Interviewer: The target is a BrnT family toxin from Alphaproteobacteria: MGETDDFEWDDDKDAANRAKHGLPLRLGEFIFDGRLRLEPSFPRMVSGEPRYVAMADLAGRVILCVYVWRGRRGRLISVRRAHRSERRVFAQAIEGS

The starting antibody Fv, numbered sequentially along each chain, is: VH: QVQLKESGPGLVAPSQSLSITCTVSGFSLTYRNVHWVRQPPGKGLEWLGIIDYGGYKNYDSALMSRLSISKDNSKSQVFLKMNSLQSTDTAMYYCASSDLALGVGMAYWGQGTLVTVSA VL: DVLMTQTPLSLPVSLGDQASISCRSSQILPQGFGNTRLEWYLQKPGQSPKLLIYKASNRYSGVPDRFSGSGSGTDFTLKISGVEAEDLGVYYCFQSMFPPLTFGGGTQLEIK

Computed backbone of the complex, before any changes:
Amino acid sequence: MGETDDFEWDDDKDAANRAKHGLPLRLGEFIFDGRLRLEPSFPRMVSGEPRYVAMADLAGRVILCVYVWRGRRGRLISVRRAHRSERRVFAQAIEGS
Amino acid sequence: QVQLKESGPGLVAPSQSLSITCTVSGFSLTYRNVHWVRQPPGKGLEWLGIIDYGGYKNYDSALMSRLSISKDNSKSQVFLKMNSLQSTDTAMYYCASSDLALGVGMAYWGQGTLVTVSA
Amino acid sequence: DVLMTQTPLSLPVSLGDQASISCRSSQILPQGFGNTRLEWYLQKPGQSPKLLIYKASNRYSGVPDRFSGSGSGTDFTLKISGVEAEDLGVYYCFQSMFPPLTFGGGTQLEIK
């Protein structure tokens, strides 16, 4: 179990995320550091638990994070680069603002 | 210039179905979420459900068996349907939009449309 | 479902007073990075609701600075310093964190 003051993650899921997406789960923490971010979808109910999606531009790349809440902390489930369609939504939201 | 406007039937008989259309302008439904909220006369606000930019829907637990929300992005319209109406469904019905930006709530509301369920 | 309980139900004030409205959630609303999705709305008589506060403490665009939100966990407060006639109406808290999304029961701000 990895954790910071505001986030936590499962080490097995972190290993899986690194293998699948080439990114550490902890990278998702930086989506929430005060930068412009979008939550493009309403949380999905998975096994009775709402799962949230957020994305932000991190150093020129749009990164997407899936997370759940555990008390005060966000538990990071998945971190990946946004797909083309998601990048288009992000760009449209920024242009419209 | 974001605007939402509800259009509904006004008067509906019990046991029939309600259909309300929310027409939006000044933004695209492809990157904004739309909520439905109602308010019975003299009572508080009740959240009914949402359709998100991608078409995902979620409903109030007590009403989900009777509710359906859908949209047509190209027509800028969101639809609320409710079956098996009772007098307790008499309310002002609102649509409201939220931003994709984190933490900005229902910033834009329609004027509401009154639906009365009476014989 | 998250129950949102507002107190008081009715709050009579004199113009110029400070008003304070409480909202309590039946479960913790996560507070990481000040990201608690707790909102306050004002509904003036005969009007649609208007967003005042989002993320518990952020004033929405165009909202006077006499409105301030605070709180975390399960306890949230809206304060109005120097109440004006245009502030009269019903205030609702709203949690947009956990589906289904839920309003508080409302607090009517009215003149003594």

Designer: All structures and binding effects here are predictions from evaluating modelled interfaces, not measurements.

Interviewer: What happens with heavy-chain L100I and light-chain P99F?

Designer: In CDR-H3, L100 rests against target L38, P40 and A93, its backbone hydrogen-bonded to E39. In CDR-L3, P99 contacts target F42, P43 and M45. The pair is predicted to be strongly deleterious. No reliable binding mode emerges, perhaps because phenylalanine overfills proline's space.

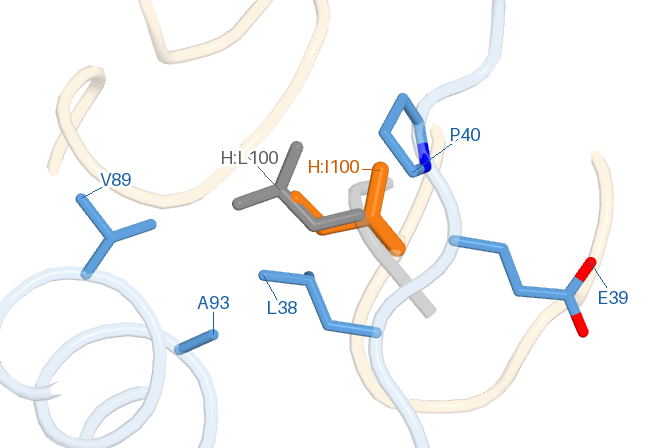
Heavy-chain L100I near target L38, E39 and P40, with the old side chain gray, the new orange and the target blue. In every panel, a dashed line is a polar contact in that particular model; some don't hold up in repeat predictions, and the text doesn't count them.

Interviewer: And heavy-chain I50Y/N58I with light-chain M97R/P99F?

Designer: I50 and N58, in CDR-H2, touch target F42, as does P99. M97 contacts target W69 and makes a backbone hydrogen bond to Y52. This design comes out far behind in the prediction, with no settled placement. Two new rings may crowd target F42.

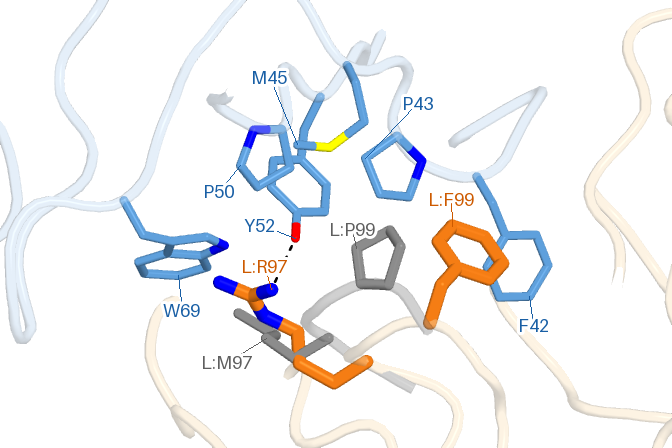
Light-chain M97R/P99F beside target F42, M45, Y52 and W69.

Interviewer: What about light-chain Q31Y/F33A, in CDR-L1?

Designer: Q31 grazes target R72, while F33 lies against target D6, F7 and F32. The design is predicted to be neutral, so the baseline stays. Tyrosine leans on R72, and alanine keeps all three neighbors, adding a backbone hydrogen bond to D6. The large ring seems dispensable in this combination.

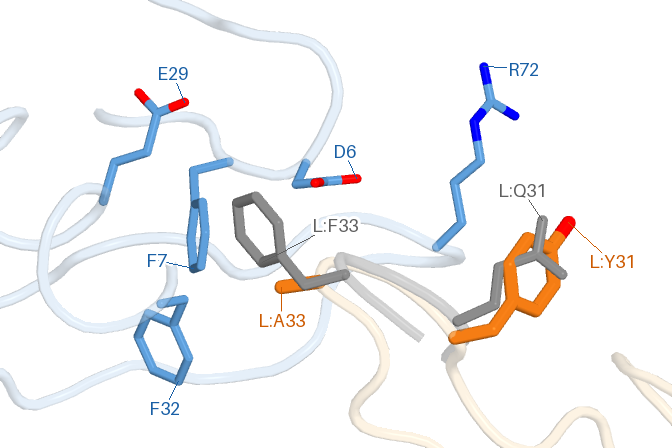
Light-chain Q31Y/F33A with target D6, F7, F32 and R72.

Interviewer: How about heavy-chain L100V and light-chain F98H?

Designer: L100 sits by target L38, P40 and A93, and F98 against target W69. The prediction is about level with the baseline, which stands. Valine loses A93 but keeps the backbone bond, and histidine only brushes target P50 and Y52. The lost packing apparently matters little.

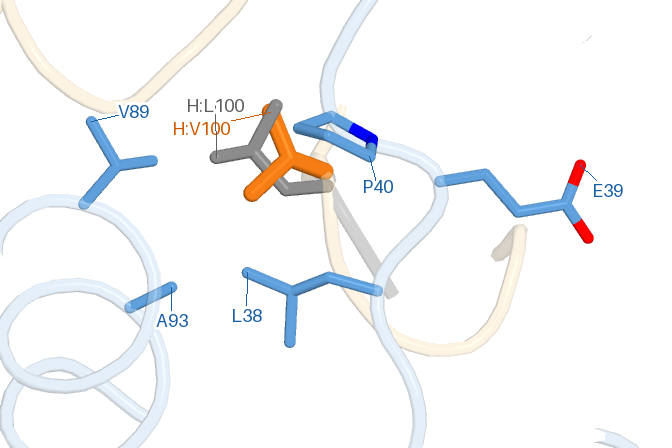
Heavy-chain L100V near target L38, E39, P40 and A93.

Interviewer: Take heavy-chain D52F with light-chain P30I.

Designer: D52 contacts target S41 and F42, hydrogen-bonds to F42's backbone and forms a salt bridge with R44. P30 touches target W69. The calculation strongly disfavors the pair and finds no convincing complex. Phenylalanine cannot replace aspartate's polar bonds, a plausible cause.

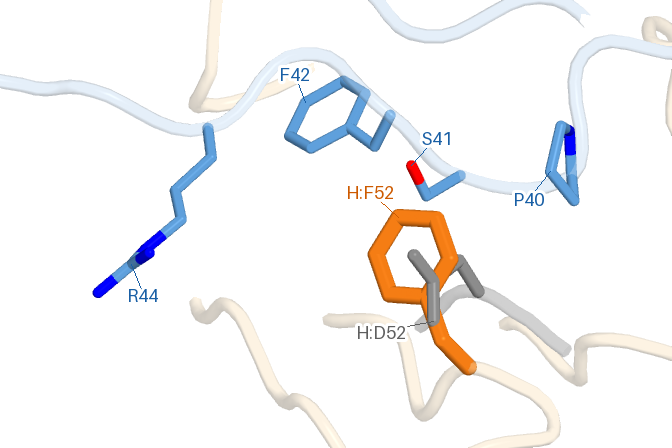
Heavy-chain D52F beside target S41, F42 and R44.

Interviewer: What of heavy-chain Y56D with light-chain P99F?

Designer: Y56 lies against target F42 and R44, and P99 against target F42, P43 and M45. The design falls far behind in the prediction, its placement uncertain. P99F is common to three such results, making it suspect, though it never appears alone.

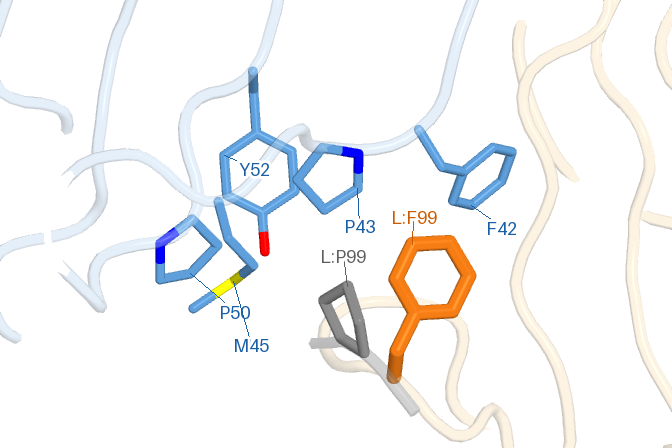
Light-chain P99F near target F42, P43 and M45.

Interviewer: And heavy-chain Y53G with light-chain R37F?

Designer: Y53 covers target P40, S41 and V89, while light-chain R37 pairs with target E39. These changes are predicted to be severely deleterious, leaving no dependable pose. Removing either the ring or the positive charge could be responsible.

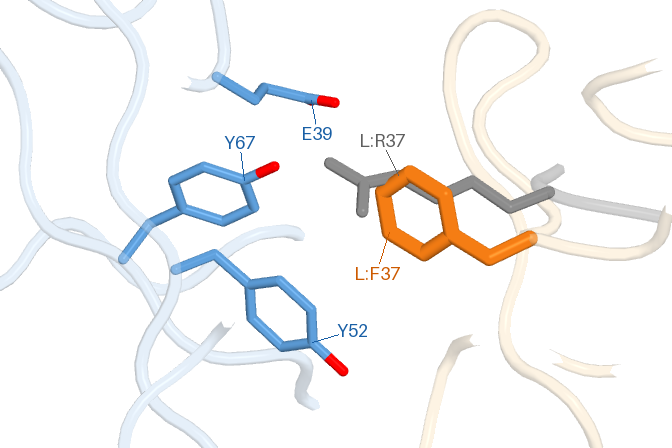
Light-chain R37F with target E39, Y52 and Y67.

Interviewer: How do heavy-chain I50L and light-chain G32R fare?

Designer: I50 touches target F42, and G32 just reaches target D6 and R72. The calculation disfavors the design. Leucine keeps F42, and arginine gains a salt bridge to D6 and contact with target W69. However, it sits near the positive R72, and heavy-chain D52 loses its hydrogen bond to F42, which may outweigh those gains.

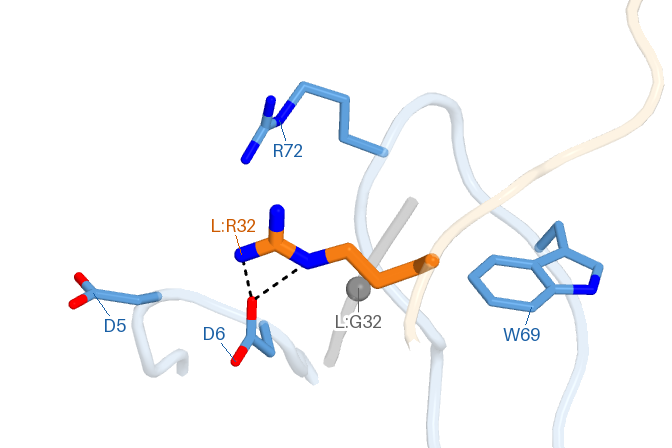
Light-chain G32R near target D6, W69 and R72.

Interviewer: Consider heavy-chain D52Y with light-chain L101F.

Designer: Both original residues contact target F42, and D52 also pairs with target R44. This comes out far behind in the prediction, without a trustworthy arrangement. Added bulk around F42 and the missing negative charge are both plausible explanations.

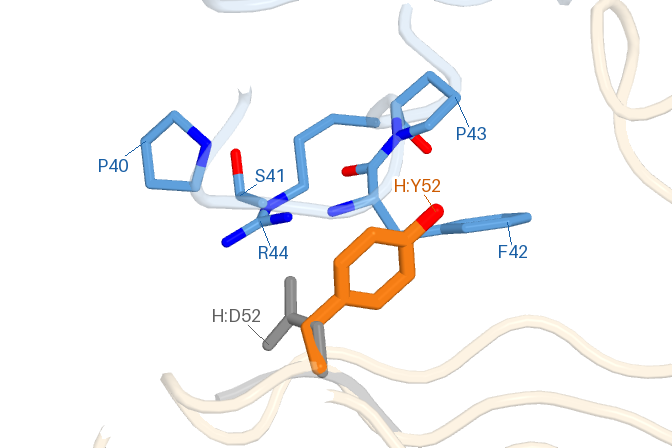
Heavy-chain D52Y, overlaid on the baseline pose, near target S41, F42 and R44.

Interviewer: What about heavy-chain D52H/L102E with light-chain F33I/R37K?

Designer: D52 engages target S41, F42 and R44, and L102 bonds backbone to backbone with target R37. On the light chain, F33 contacts target D6, F7 and F32, and R37 pairs with target E39. The combination is predicted to be deleterious. Isoleucine and lysine preserve their contacts, isoleucine adding target W69. Histidine and glutamate merely skim the surface, so the lost heavy-chain bonds are the likelier cost.

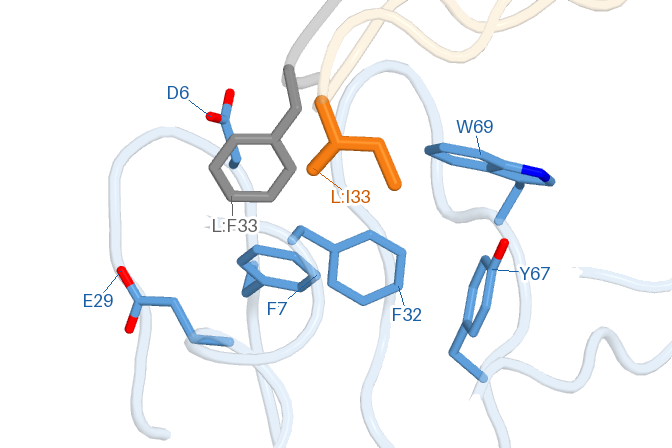
Light-chain F33I with target D6, F7, F32 and W69.

Interviewer: And heavy-chain Y56E/L100D with light-chain P30R/L101I?

Designer: Y56 touches target F42 and R44, L100 the target's L38–P40 stretch and A93, P30 target W69, and L101 target F42. The calculation strongly disfavors this design, and the pose shifts. Glutamate pairs with R44, aspartate hydrogen-bonds to target S41, and isoleucine keeps F42, but arginine finds no stable partner. The new polar bonds apparently cannot repay lost packing on P40, F42 and elsewhere.

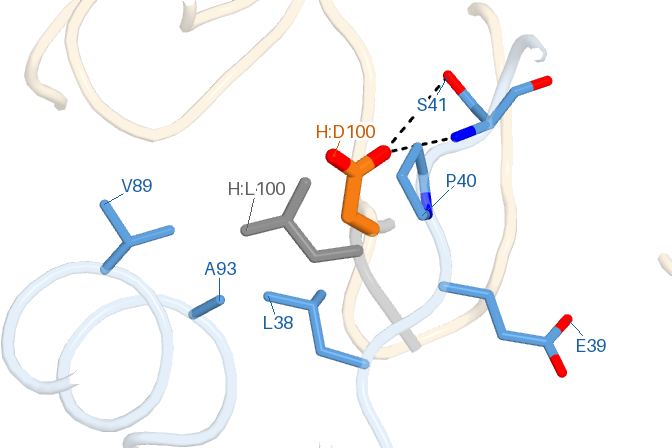
Heavy-chain L100D near target L38, P40 and S41.

Interviewer: What happens with heavy-chain L100P and light-chain G32W?

Designer: L100 packs against target L38, P40 and A93, while G32 hardly reaches target D6 and R72. The pair is predicted to be beneficial and becomes the baseline. Proline sheds that packing but keeps the backbone bond to target E39. Tryptophan hydrogen-bonds to D6's backbone and nestles among target F7, F32, Y67, W69, R73 and G74. Filling this aromatic patch probably helps, though proline's share is unknown.

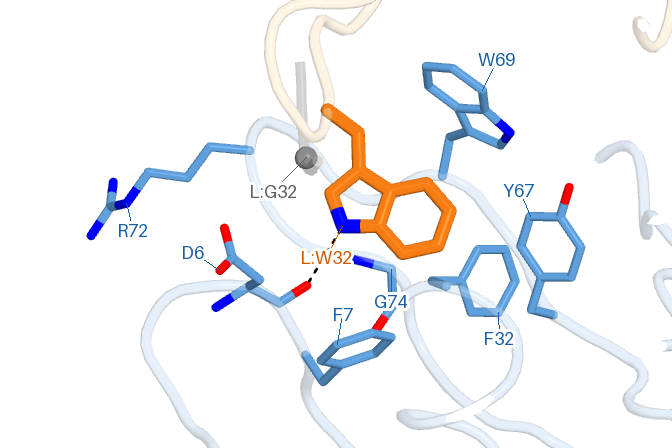
Light-chain G32W among target F7, F32, Y67 and W69.

Interviewer: From there, heavy-chain P100K with light-chain P30S?

Designer: P100 holds the backbone bond to target E39, and P30 rests on target W69. The design comes out behind in the prediction. Lysine contacts target Q92 instead, serine barely reaches W69, and heavy-chain D52 loses its salt bridge to target R44. The two prolines may help hold their loops in place.

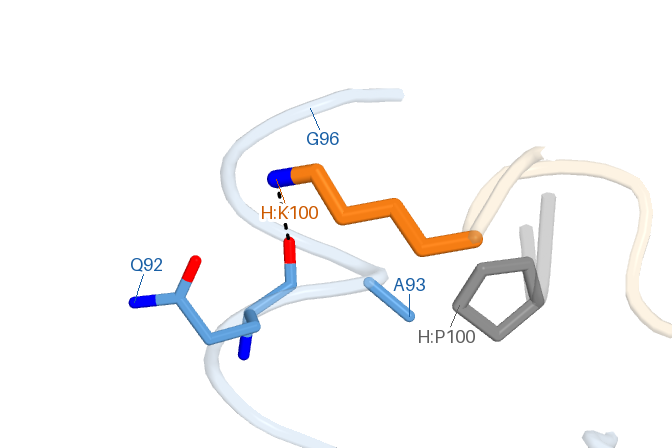
Heavy-chain P100K near target Q92 and A93, with the old binder overlaid on the new pose.

Interviewer: How about heavy-chain Y56H with light-chain P99A?

Designer: Y56 contacts target F42 and R44, and P99 now touches target F42 and M45. The calculation favors the pair, which carries forward. Histidine keeps both contacts and adds a hydrogen bond to R44, alanine retains only M45, and heavy-chain D52 gains a hydrogen bond to target S41. Smaller side chains may let this target loop settle better.

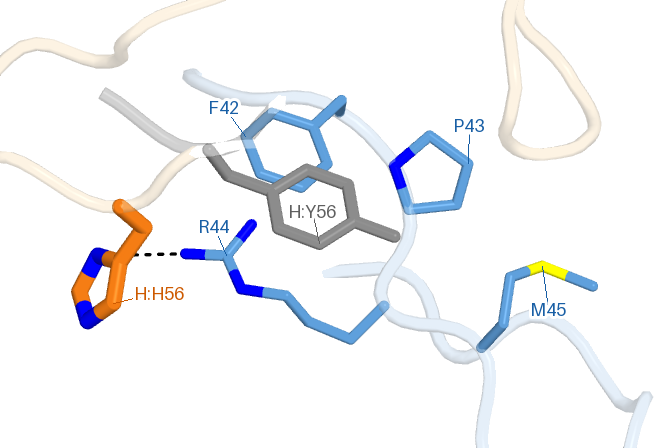
Heavy-chain Y56H beside target F42 and R44.

Interviewer: And heavy-chain P100L with light-chain W32I/R37E/M97V?

Designer: P100 now grazes target L38 and V89, and W32 fills the aromatic patch. Light-chain R37 bonds to target E39 and S41, and M97 to target Y52. The set is predicted to be strongly deleterious, yielding no credible pose. Glutamate could repel E39 and isoleucine underfill the patch, but neither is isolated.

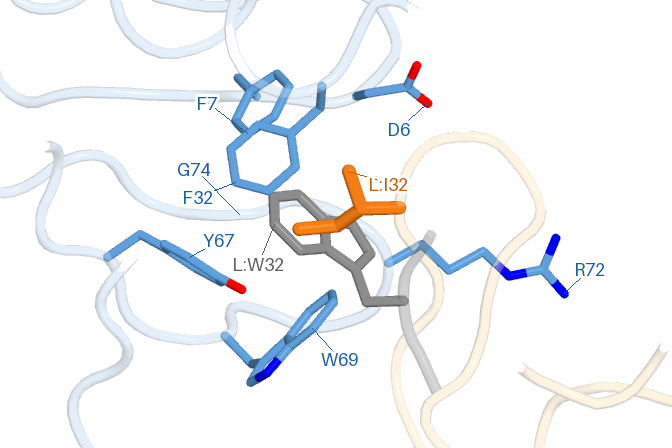
Light-chain W32I near target F7, F32, Y67 and W69.

Interviewer: What about heavy-chain Y31D/I50A/G105H with light-chain S96T?

Designer: Y31, in CDR-H1, lies against target V89 and Q92, and I50 against target F42. G105 has no lasting contact, and S96 brushes target P43. The design comes out ahead in the prediction and becomes the baseline. Aspartate keeps V89 and forms a salt bridge with target R88, alanine and histidine both contact F42, and threonine changes little. Heavy-chain T30 and Y53 gain hydrogen bonds to target R88 and E86. Polar pairing with that helix and repacking around F42 may both contribute.

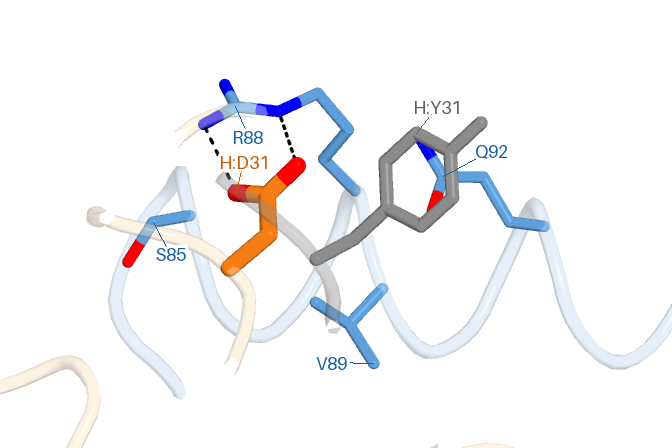
Heavy-chain Y31D near target R88, V89 and Q92.

Interviewer: Which design is best overall?

Designer: That one, predicted to be far ahead of the start, with a confidently modelled interface. It carries heavy-chain Y31D/I50A/Y56H/L100P/G105H and light-chain G32W/S96T/P99A: VH: QVQLKESGPGLVAPSQSLSITCTVSGFSLTDRNVHWVRQPPGKGLEWLGAIDYGGHKNYDSALMSRLSISKDNSKSQVFLKMNSLQSTDTAMYYCASSDPALGVHMAYWGQGTLVTVSA VL: DVLMTQTPLSLPVSLGDQASISCRSSQILPQWFGNTRLEWYLQKPGQSPKLLIYKASNRYSGVPDRFSGSGSGTDFTLKISGVEAEDLGVYYCFQTMFAPLTFGGGTQLEIK

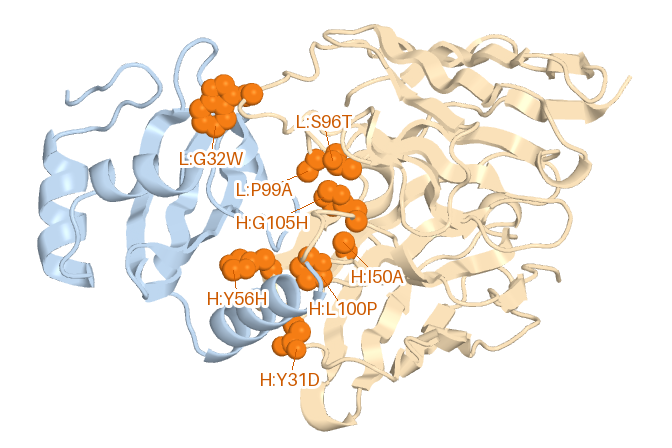
The final complex, target pale blue and binder pale orange, with changed side chains as orange spheres.

Interviewer: So what does this target want from a binder?

Designer: The predictions favor surrounding target F42 without crowding it, using heavy-chain N33, A50, D52, N58 and H105, with a small light-chain A99 nearby on target M45. They favor tryptophan at light-chain 32 for the aromatic patch, and prolines at heavy-chain 100 and light-chain 30. Charges should complement the target: heavy-chain D52, supported by H56, for R44, heavy-chain D31 for R88, and light-chain R37 for E39.

They disfavor designs with rings at heavy-chain 52 or light-chain 99, charges at heavy-chain 100, or no positive charge at light-chain 37. Since every change comes with others, these single-position preferences remain inferences.